Biochemist: How does an antibody grip a site made mostly of loops, where charges, small polar side chains and exposed backbone leave little greasy surface to bury? That is the problem on this DUF523 domain-containing protein from Desulfovibrionaceae.

The target is: MEYVVSACLAGCHCRYDGKTTPDEHVLELVRQGRALPLCPEQLGGLPTPRSPFELLQGCALDRDGNDITPAMLHGVDEAMHLVRLAGCTRAILKSRSPSCGFGIIYDGTFSGIQVAGNGLFADRLHREGVVVESLDASPVD

The starting Fv is: VH: DVQLVESGGGLVQPGGSLRLSCTVSGISISNYRMTWVRQAPGKGLEYIGYINADGDTDYADSVKGRFTISKDTSKNTVYLQMNSLRAEDTAVYYCARFSSESVALDLWGQGTLVTVSS VL: DIQMTQSPSTLSASVGDRVTITCQSSQNLRPNNVLSWYQQKPGKAPKLLIYWASSLQSGVPSRFSGSGSGTEFTLTISSLQPDDFATYYCAGLGKGQRETFGQGTKLEIK

The predicted pose of the binder on its target:
Amino acid sequence: MEYVVSACLAGCHCRYDGKTTPDEHVLELVRQGRALPLCPEQLGGLPTPRSPFELLQGCALDRDGNDITPAMLHGVDEAMHLVRLAGCTRAILKSRSPSCGFGIIYDGTFSGIQVAGNGLFADRLHREGVVVESLDASPVD
Amino acid sequence: DVQLVESGGGLVQPGGSLRLSCTVSGISISNYRMTWVRQAPGKGLEYIGYINADGDTDYADSVKGRFTISKDTSKNTVYLQMNSLRAEDTAVYYCARFSSESVALDLWGQGTLVTVSS
Amino acid sequence: DIQMTQSPSTLSASVGDRVTITCQSSQNLRPNNVLSWYQQKPGKAPKLLIYWASSLQSGVPSRFSGSGSGTEFTLTISSLQPDDFATYYCAGLGKGQRETFGQGTKLEIK
């Protein structure tokens, strides 16, 4: 497959709030068998819905202060296994997500402040030479 | 220089209302979480609530439903609206800036005294 | 809900003494150990001394240091100066991103 995509962009209800962010271009890539939809957070065993998390100094912390870093690292490892197996060279990922954001993420304090940085999955893809694109989309039910 | 100045404190009867202001200079409040902390006479520091950069708020259980935090970014000012005031709300009220780098309150105003007494 | 317990409540010491104040969290604060220490003098606002358990805030004298991890943290003043007689508070970042303060430690002249 040419692409890996955030599963919420492919119409899966896998966001932390249980919503989806479908994108028609991403949907068409999946219909064509050109895109592999993944949710690193669910692959790490996180439920849907779940508490949102942000990255602080490389640690994944939810709003209640629970450290979910081990779950997220496991989920990213599993996602990368599938990316390598499928031979993906490109990625279309949901913007600002602590797992999928590329170039811009939240600052780790749930303050609403955005900073330069990458989500855990986006960063791993980028370091392995996958061409990462970021996509804004509004969540729907 | 960064400066936080609280105002609007005073004497108020139980059941009354009062609005405090925190006027900020030297930084934009739109870039920071702003926090209210109070200190009853002779007592320790007590978290009251915050307003995030994006406008989301949180409140301590002791004040939830009675206090409201808001802001006016054009005036660079944070507000604490206090309703249904009780004697135990008597305190010095501080506003403070939350720093995401230190994950702490790194700048404080000088405080404003609120006295709730018949 | 996170609780922060300081000890001692009051500490008497002389100029030149080494002073240690402890803070215990009801929750494990690892891996980030988001715990801060504040100094407050009478009639003044608190002042941040230490953040991230052990990082010294800019402008704070090097005689102040913080240590600890998880549930137990300490503030140390290596050689007490006249300016250091004050009340000290620890604070942790708990559920809902709330700052939760300890009850304070008053450091008095012996």
């Amino acid at each position: 497959m040419e692409y890996v995509v955030s599963a919420c962009l492919a119409g899966c209800h896998c966001r932390y709030d249980g919503k989806t962010t479908p994108d028609e271009h991403v949907l068409e890539l999946v219909r064509q068998g050109r895109a592999l939809p993944l949710c690193p957070e669910q692959l790490g065993g996180l439920p849907t819905p779940r508490s949102p998390f942000e990255l602080l100094q490389g640690c994944a912390l939810d709003r209640d202060g629970n450290d979910i870093t081990p779950a997220m690292l496991h989920g990213v490892d599993e996602a990368m296994h599938l990316v390598r197996l499928a031979g993906c060279t490109r990625a279309i990922l949901k913007s600002r997500s602590p797992s999928c954001g590329f170039g811009i993420i939240y600052d780790g304090t749930f303050s609403g402040i955005q900073v330069a940085g990458n989500g855990l999955f986006a960063d791993r893809l980028h370091r392995e030479g996958v061409v990462v694109e970021s996509l804004d989309a509004s969540p729907v039910d | 220089d960064v400066q936080l100045v609280e105002s609007g404190g005073g004497l108020v009867q139980p059941g009354g209302s009062l609005r405090l202001s925190c006027t900020v200079s030297g930084i934009s409040i739109s870039n920071y979480r702003m926090t209210w902390v109070r200190q009853a006479p002779g007592k320790g520091l007590e978290y009251i609530g915050y307003i995030n950069a994006d406008g989301d708020t949180d409140y301590a259980d002791s004040v939830k439903g009675r206090f409201t935090i808001s802001k006016d970014t054009s005036k660079n000012t944070v507000y604490l609206q206090m309703n249904s005031l009780r004697a135990e709300d008597t305190a010095v009220y501080y506003c403070a800036r939350f720093s995401s780098e230190s994950v702490a309150l790194d700048l404080w105003g000088q405080g404003t005294l609120v006295t709730v007494s018949s | 809900d996170i609780q922060m317990t300081q000890s001692p409540s009051t500490l008497s010491a002389s100029v030149g003494d080494r002073v240690t104040i402890t803070c215990q969290s009801s929750q494990n604060l690892r891996p980030n150990n988001v715990l801060s220490w504040y100094q407050q003098k009478p009639g003044k606002a608190p002042k941040l001394l230490i953040y991230w358990a052990s990082s010294l805030q800019s402008g704070v004298p090097s005689r102040f240091s913080g240590s600890g991890s998880g549930t137990e943290f300490t503030l140390t003043i290596s050689s007490l100066q006249p300016d250091d007689f004050a009340t000290y508070y620890c604070a942790g970042l708990g559920k809902g991103q709330r700052e939760t303060f300890g009850q304070g430690t008053k450091l008095e002249i012996k």

Structural biologist: Every structure here is computed, and every verdict on binding is a prediction from a modelled interface, not a measurement. HC and LC mark the antibody's heavy and light chains, each numbered sequentially, and unprefixed residues are the target's. Each trial mutates the incumbent, the best design so far, and is compared with it.

Biochemist: Up, down, or flat: binding after HC S100Y?

Structural biologist: Far down, by prediction. In CDR-H3, HC S100 sits against D107 and hydrogen-bonds to it. With tyrosine, no reliable bound arrangement emerges. The ring probably carries its hydroxyl too far out to replace serine's.

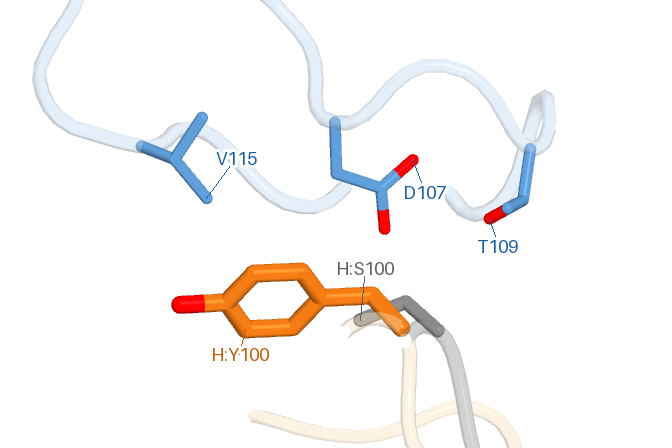
HC S100Y, with the old side chain in gray, the new one in orange, and target D107, T109 and V115 in blue. In every panel, a dashed line is a polar contact in that particular model; the description keeps to bonds found in a majority of the models.

Biochemist: After the LC K95R mutation, does binding go down?

Structural biologist: Yes, it is predicted to drop. LC K95, in CDR-L3, rests against D64, whereas arginine's placement is uncertain. The charge is kept, so the broader guanidinium group may be the difficulty.

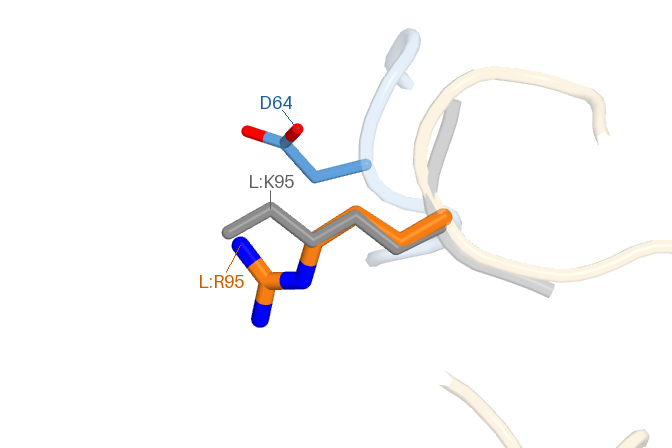
LC K95R beside target D64.

Biochemist: True or false: HC S100V binds less tightly than the incumbent.

Structural biologist: True, predicted binding is weaker. Valine has no hydroxyl to donate serine's hydrogen bond to D107. That is a plausible cause, though the variant's own contacts are unresolved.

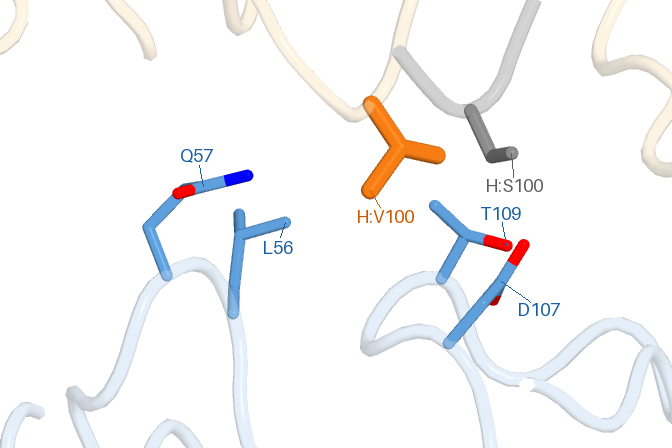
HC S100V with target L56, Q57, D107 and T109.

Biochemist: Suppose someone swaps in LC Q97P. Is that an upgrade?

Structural biologist: Yes, a predicted upgrade, and it becomes the incumbent. This CDR-L3 glutamine hydrogen-bonds to the R63 backbone and leans on F110. Proline gives up the bond and lies against T109 and F110. In CDR-L1, LC R30 gains contact with L61 and D67, and LC P31 with Q57. Proline restricts its backbone, which may help seat the neighboring loop too.

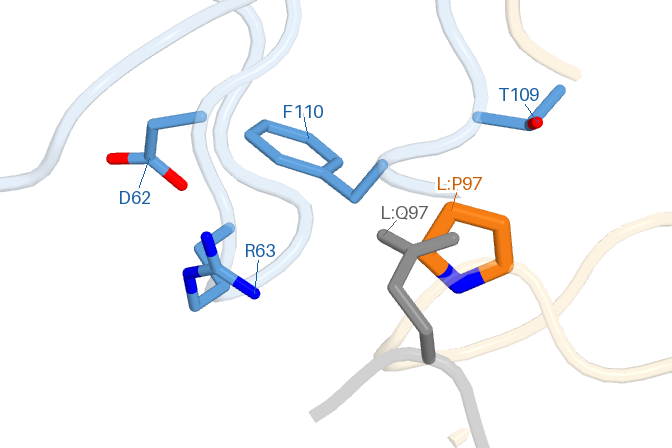
LC Q97P with target D62, R63, T109 and F110.

Biochemist: Would HC R33T hurt how this binder sticks?

Structural biologist: No, it is predicted to help greatly, and it joins LC Q97P in the incumbent. The CDR-H1 arginine hydrogen-bonds to the backbone of T109 and F110 and touches S111; threonine instead hydrogen-bonds to S111. HC A53 gains contact with G112, while LC P97 loses F110. A short, less flexible side chain may let this target loop settle closer.

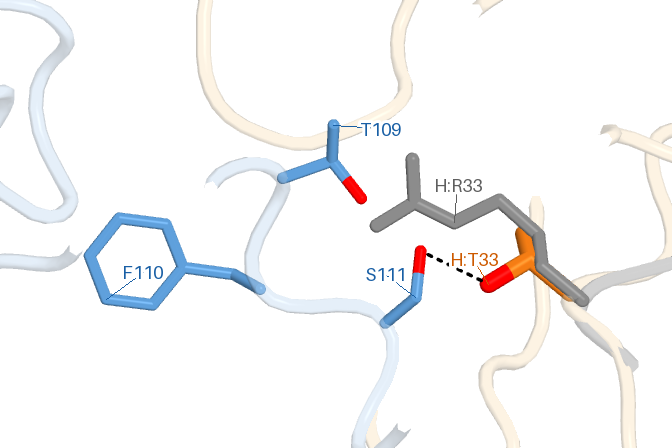
HC R33T with target T109, F110 and S111.

Biochemist: Binding after LC R30Y: up, down, or flat?

Structural biologist: Sharply down, in the prediction. LC R30 lies along L61 and D67 and forms a salt bridge with the latter. The tyrosine variant cannot be placed with confidence, and a neutral ring cannot replace that charge pairing.

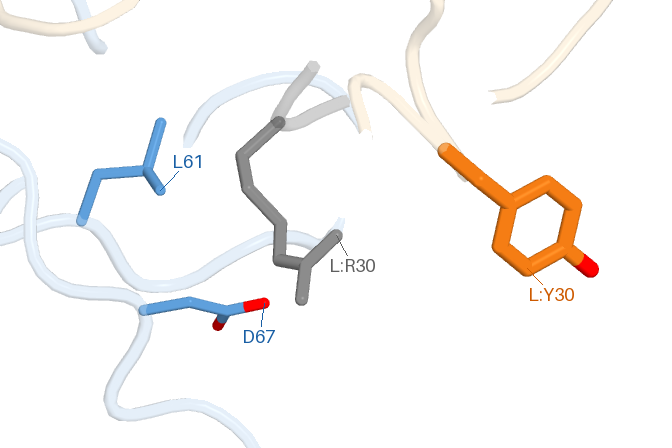
LC R30Y laid onto the incumbent's pose, with target L61 and D67.

Biochemist: Does binding fall after LC G96D?

Structural biologist: Yes, predicted binding falls steeply. In the incumbent this CDR-L3 glycine only grazes T109 and F110, and the aspartate has no dependable position, so contacts explain little. Perhaps the loop needs glycine's backbone freedom, or has no room for a carboxylate.

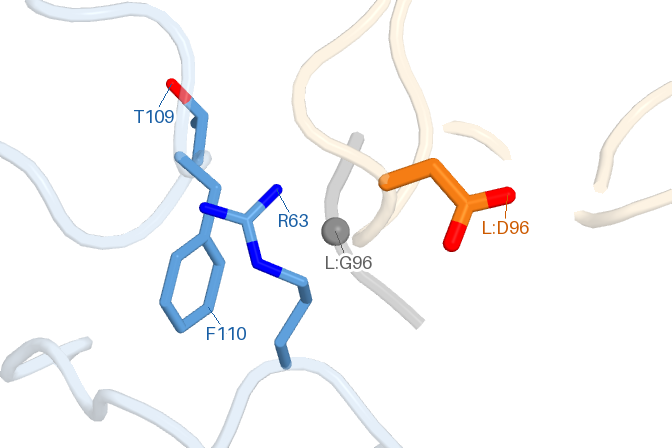
LC G96D with target R63, T109 and F110.

Biochemist: True or false: LC P31S loosens the incumbent's hold.

Structural biologist: True, the modelled hold is much weaker. LC P31 nestles against L56, Q57 and C59, while the serine variant finds no convincing fit. A small polar group is probably a poor substitute for a rigid, nonpolar ring on this partly hydrophobic patch.

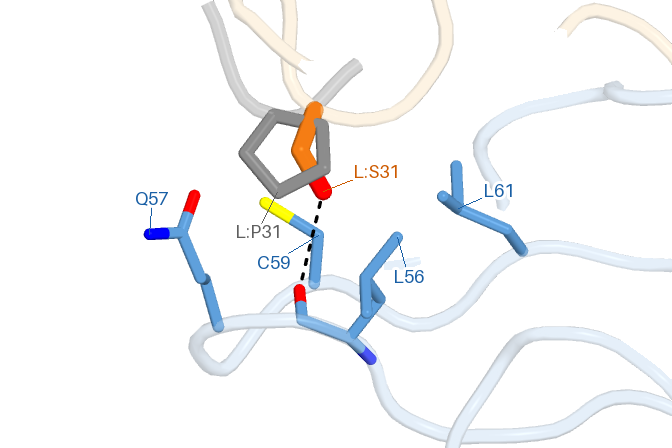
LC P31S with target L56, Q57, C59 and L61.

Biochemist: Suppose HC F98L goes in. Would that be an upgrade?

Structural biologist: No, a large predicted downgrade. HC F98, in CDR-H3, presses on T109; where leucine would sit is unclear. Both are hydrophobic, so the ring's size and flat face seem to matter.

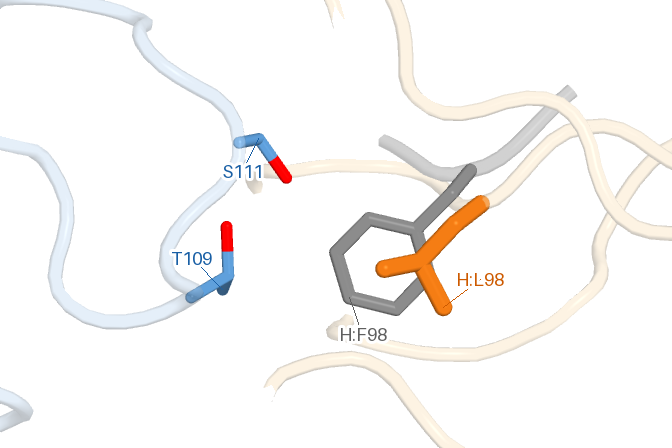
HC F98L with target T109 and S111.

Biochemist: Would HC Y32N hurt binding?

Structural biologist: No real effect is expected, and the incumbent stays. Either side chain at this CDR-H1 position merely brushes I113. The variant loses the HC T33 hydrogen bond to S111 and the HC A53 contact with I113 at no evident cost. That hints that HC R33T owes more to removing arginine than to its new bond.

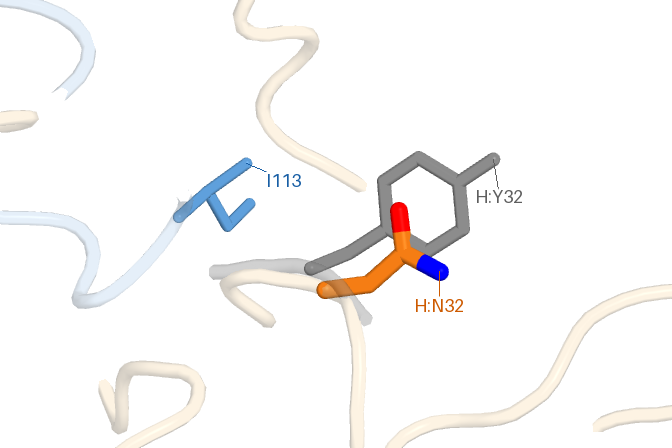
HC Y32N beside target I113.

Biochemist: Up, down, or flat for LC P31G?

Structural biologist: Down, by a wide computed margin. Glycine removes the ring that meets L56, Q57 and C59, and no trustworthy binding mode appears. As with serine, the cause could be lost packing, a floppier loop, or both.

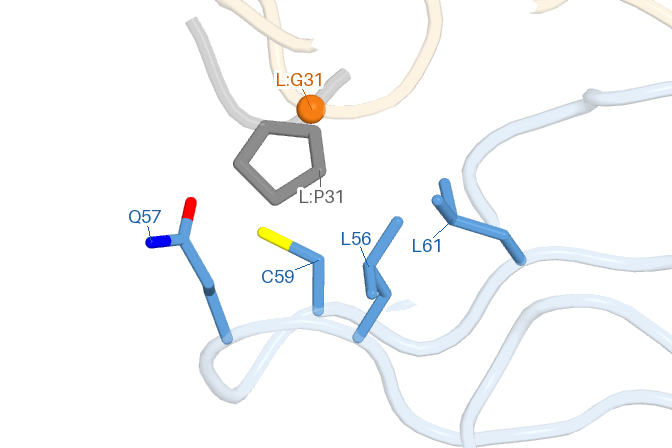
LC P31G with target L56, Q57, C59 and L61.

Biochemist: After LC L93I, does binding go down?

Structural biologist: No, it is predicted to stay level, and the mutation is not kept. This CDR-L3 leucine only skims L56, and isoleucine makes no consistent target contact. LC P97 also loses its contact with T109. So marginal a position apparently tolerates a change in branching.

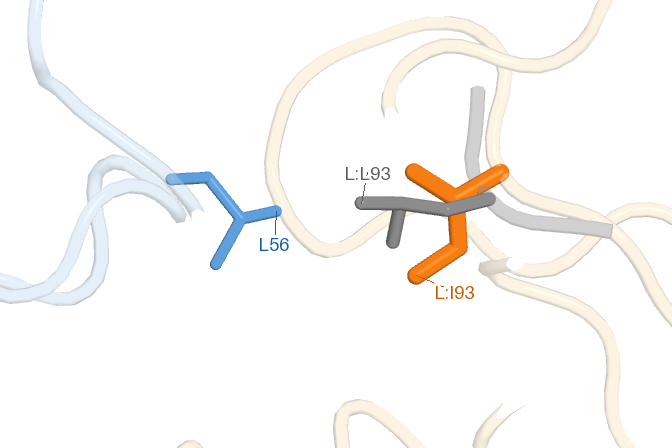
LC L93I beside target L56.

Biochemist: True or false: LC R30F binds less tightly than the incumbent.

Structural biologist: True, far less tightly as modelled. Arginine's packing on L61 and salt bridge to D67 give way to an undefined arrangement. Phenylalanine could in principle suit a leucine, but both aromatics fare badly, which points to a need for the positive charge.

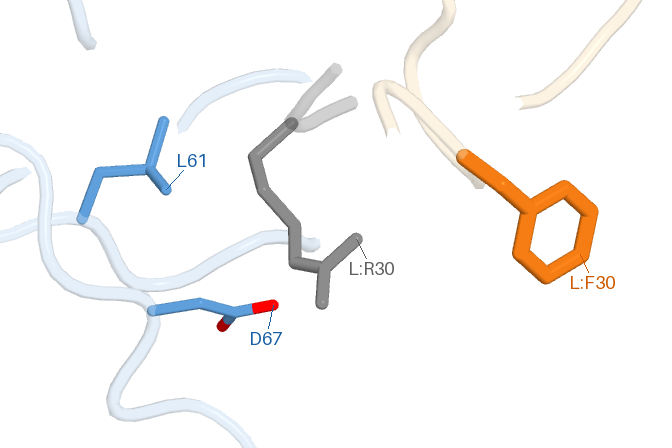
LC R30F laid onto the incumbent's pose, with target L61 and D67.

Biochemist: Say someone swaps in HC S100A. An upgrade?

Structural biologist: No, the prediction is a severe downgrade. Alanine still touches D107, but serine's hydrogen bond is gone. Together with tyrosine and valine, this suggests the position needs a hydroxyl at short reach. The contacts don't explain why valine costs less in its trial.

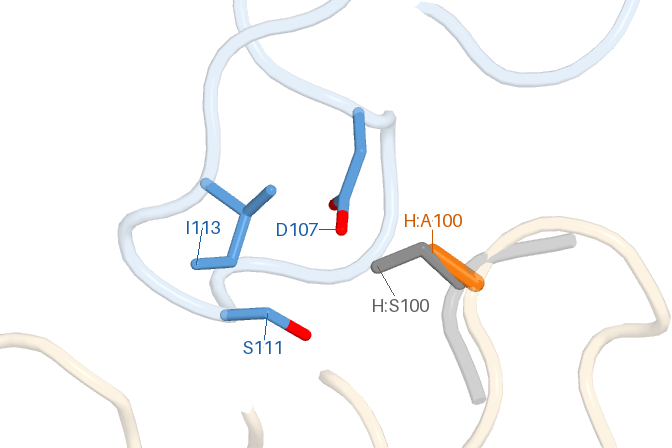
HC S100A with target D107, S111 and I113.

Biochemist: Would HC D54G hurt the grip on the target?

Structural biologist: Yes, it is predicted to hurt badly. This CDR-H2 aspartate makes only glancing contact with S111 and G112, and glycine with S111 alone. Next door, HC A53 loses its packing against G112. Glycine may loosen the loop that positions that alanine.

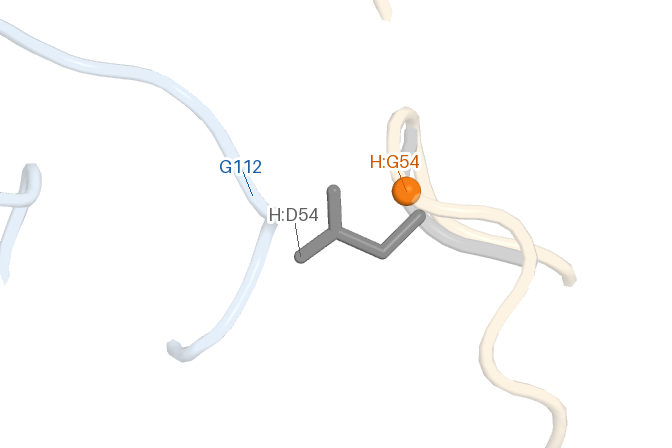
HC D54G beside target G112.

Biochemist: And binding after HC N52Y: up, down, or flat?

Structural biologist: A long way down, as computed. HC N52, in CDR-H2, hydrogen-bonds to the F110 backbone and rests on S111. Tyrosine yields no credible placement, probably because its ring is too bulky for the amide's spot.

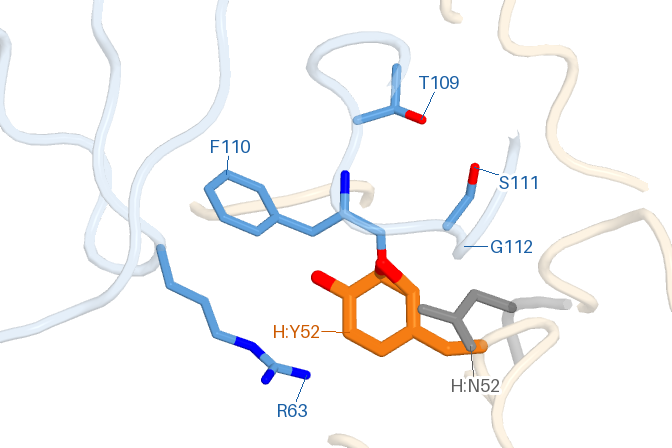
HC N52Y with target R63, T109, F110, S111 and G112.

Biochemist: Which design comes out best overall?

Structural biologist: LC Q97P + HC R33T. It is predicted to bind far better than the start, with moderate confidence in the modelled interface.

Its sequence is: VH: DVQLVESGGGLVQPGGSLRLSCTVSGISISNYTMTWVRQAPGKGLEYIGYINADGDTDYADSVKGRFTISKDTSKNTVYLQMNSLRAEDTAVYYCARFSSESVALDLWGQGTLVTVSS VL: DIQMTQSPSTLSASVGDRVTITCQSSQNLRPNNVLSWYQQKPGKAPKLLIYWASSLQSGVPSRFSGSGSGTEFTLTISSLQPDDFATYYCAGLGKGPRETFGQGTKLEIK

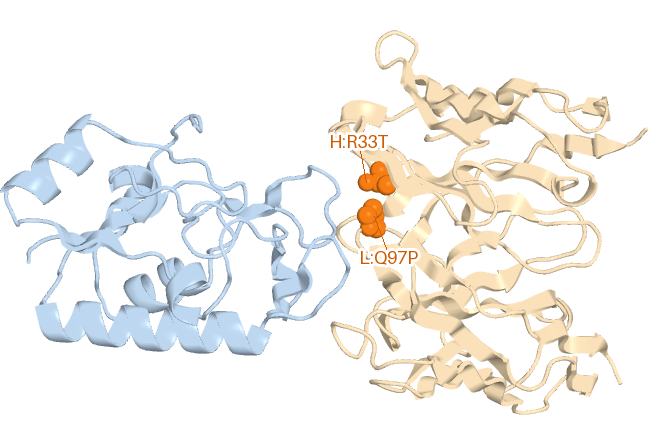
The whole final complex, with the target in pale blue, the binder in pale orange, and the LC Q97P + HC R33T side chains as orange spheres.

Biochemist: So what does this target want from a binder?

Structural biologist: Along the loop from D107 to I113, the predictions favor compact hydrogen-bonding residues: HC S100 for D107, HC N52 for the F110 backbone, and threonine rather than arginine at HC position 33. HC A53 pairs backbone to backbone with S111, while the aromatic HC F98, HC V103 and LC P97 surround T109.

From L56 to D67, they favor the rigid ring of LC P31 on L56, Q57 and C59, and positive side chains by the aspartates: LC R30 at D67 and LC K95 at D64. LC W52 also covers L56 and Q57, and HC D56 forms a salt bridge with R63, though no trial tests either.

They argue against aromatics in place of LC R30, HC N52 or HC S100, and against stripping away that serine's hydroxyl or the ring of LC P31. Even conservative swaps such as LC K95R and HC F98L are disfavored. They also favor keeping LC G96 and HC D54, which hardly touch the target but may shape the loops that do.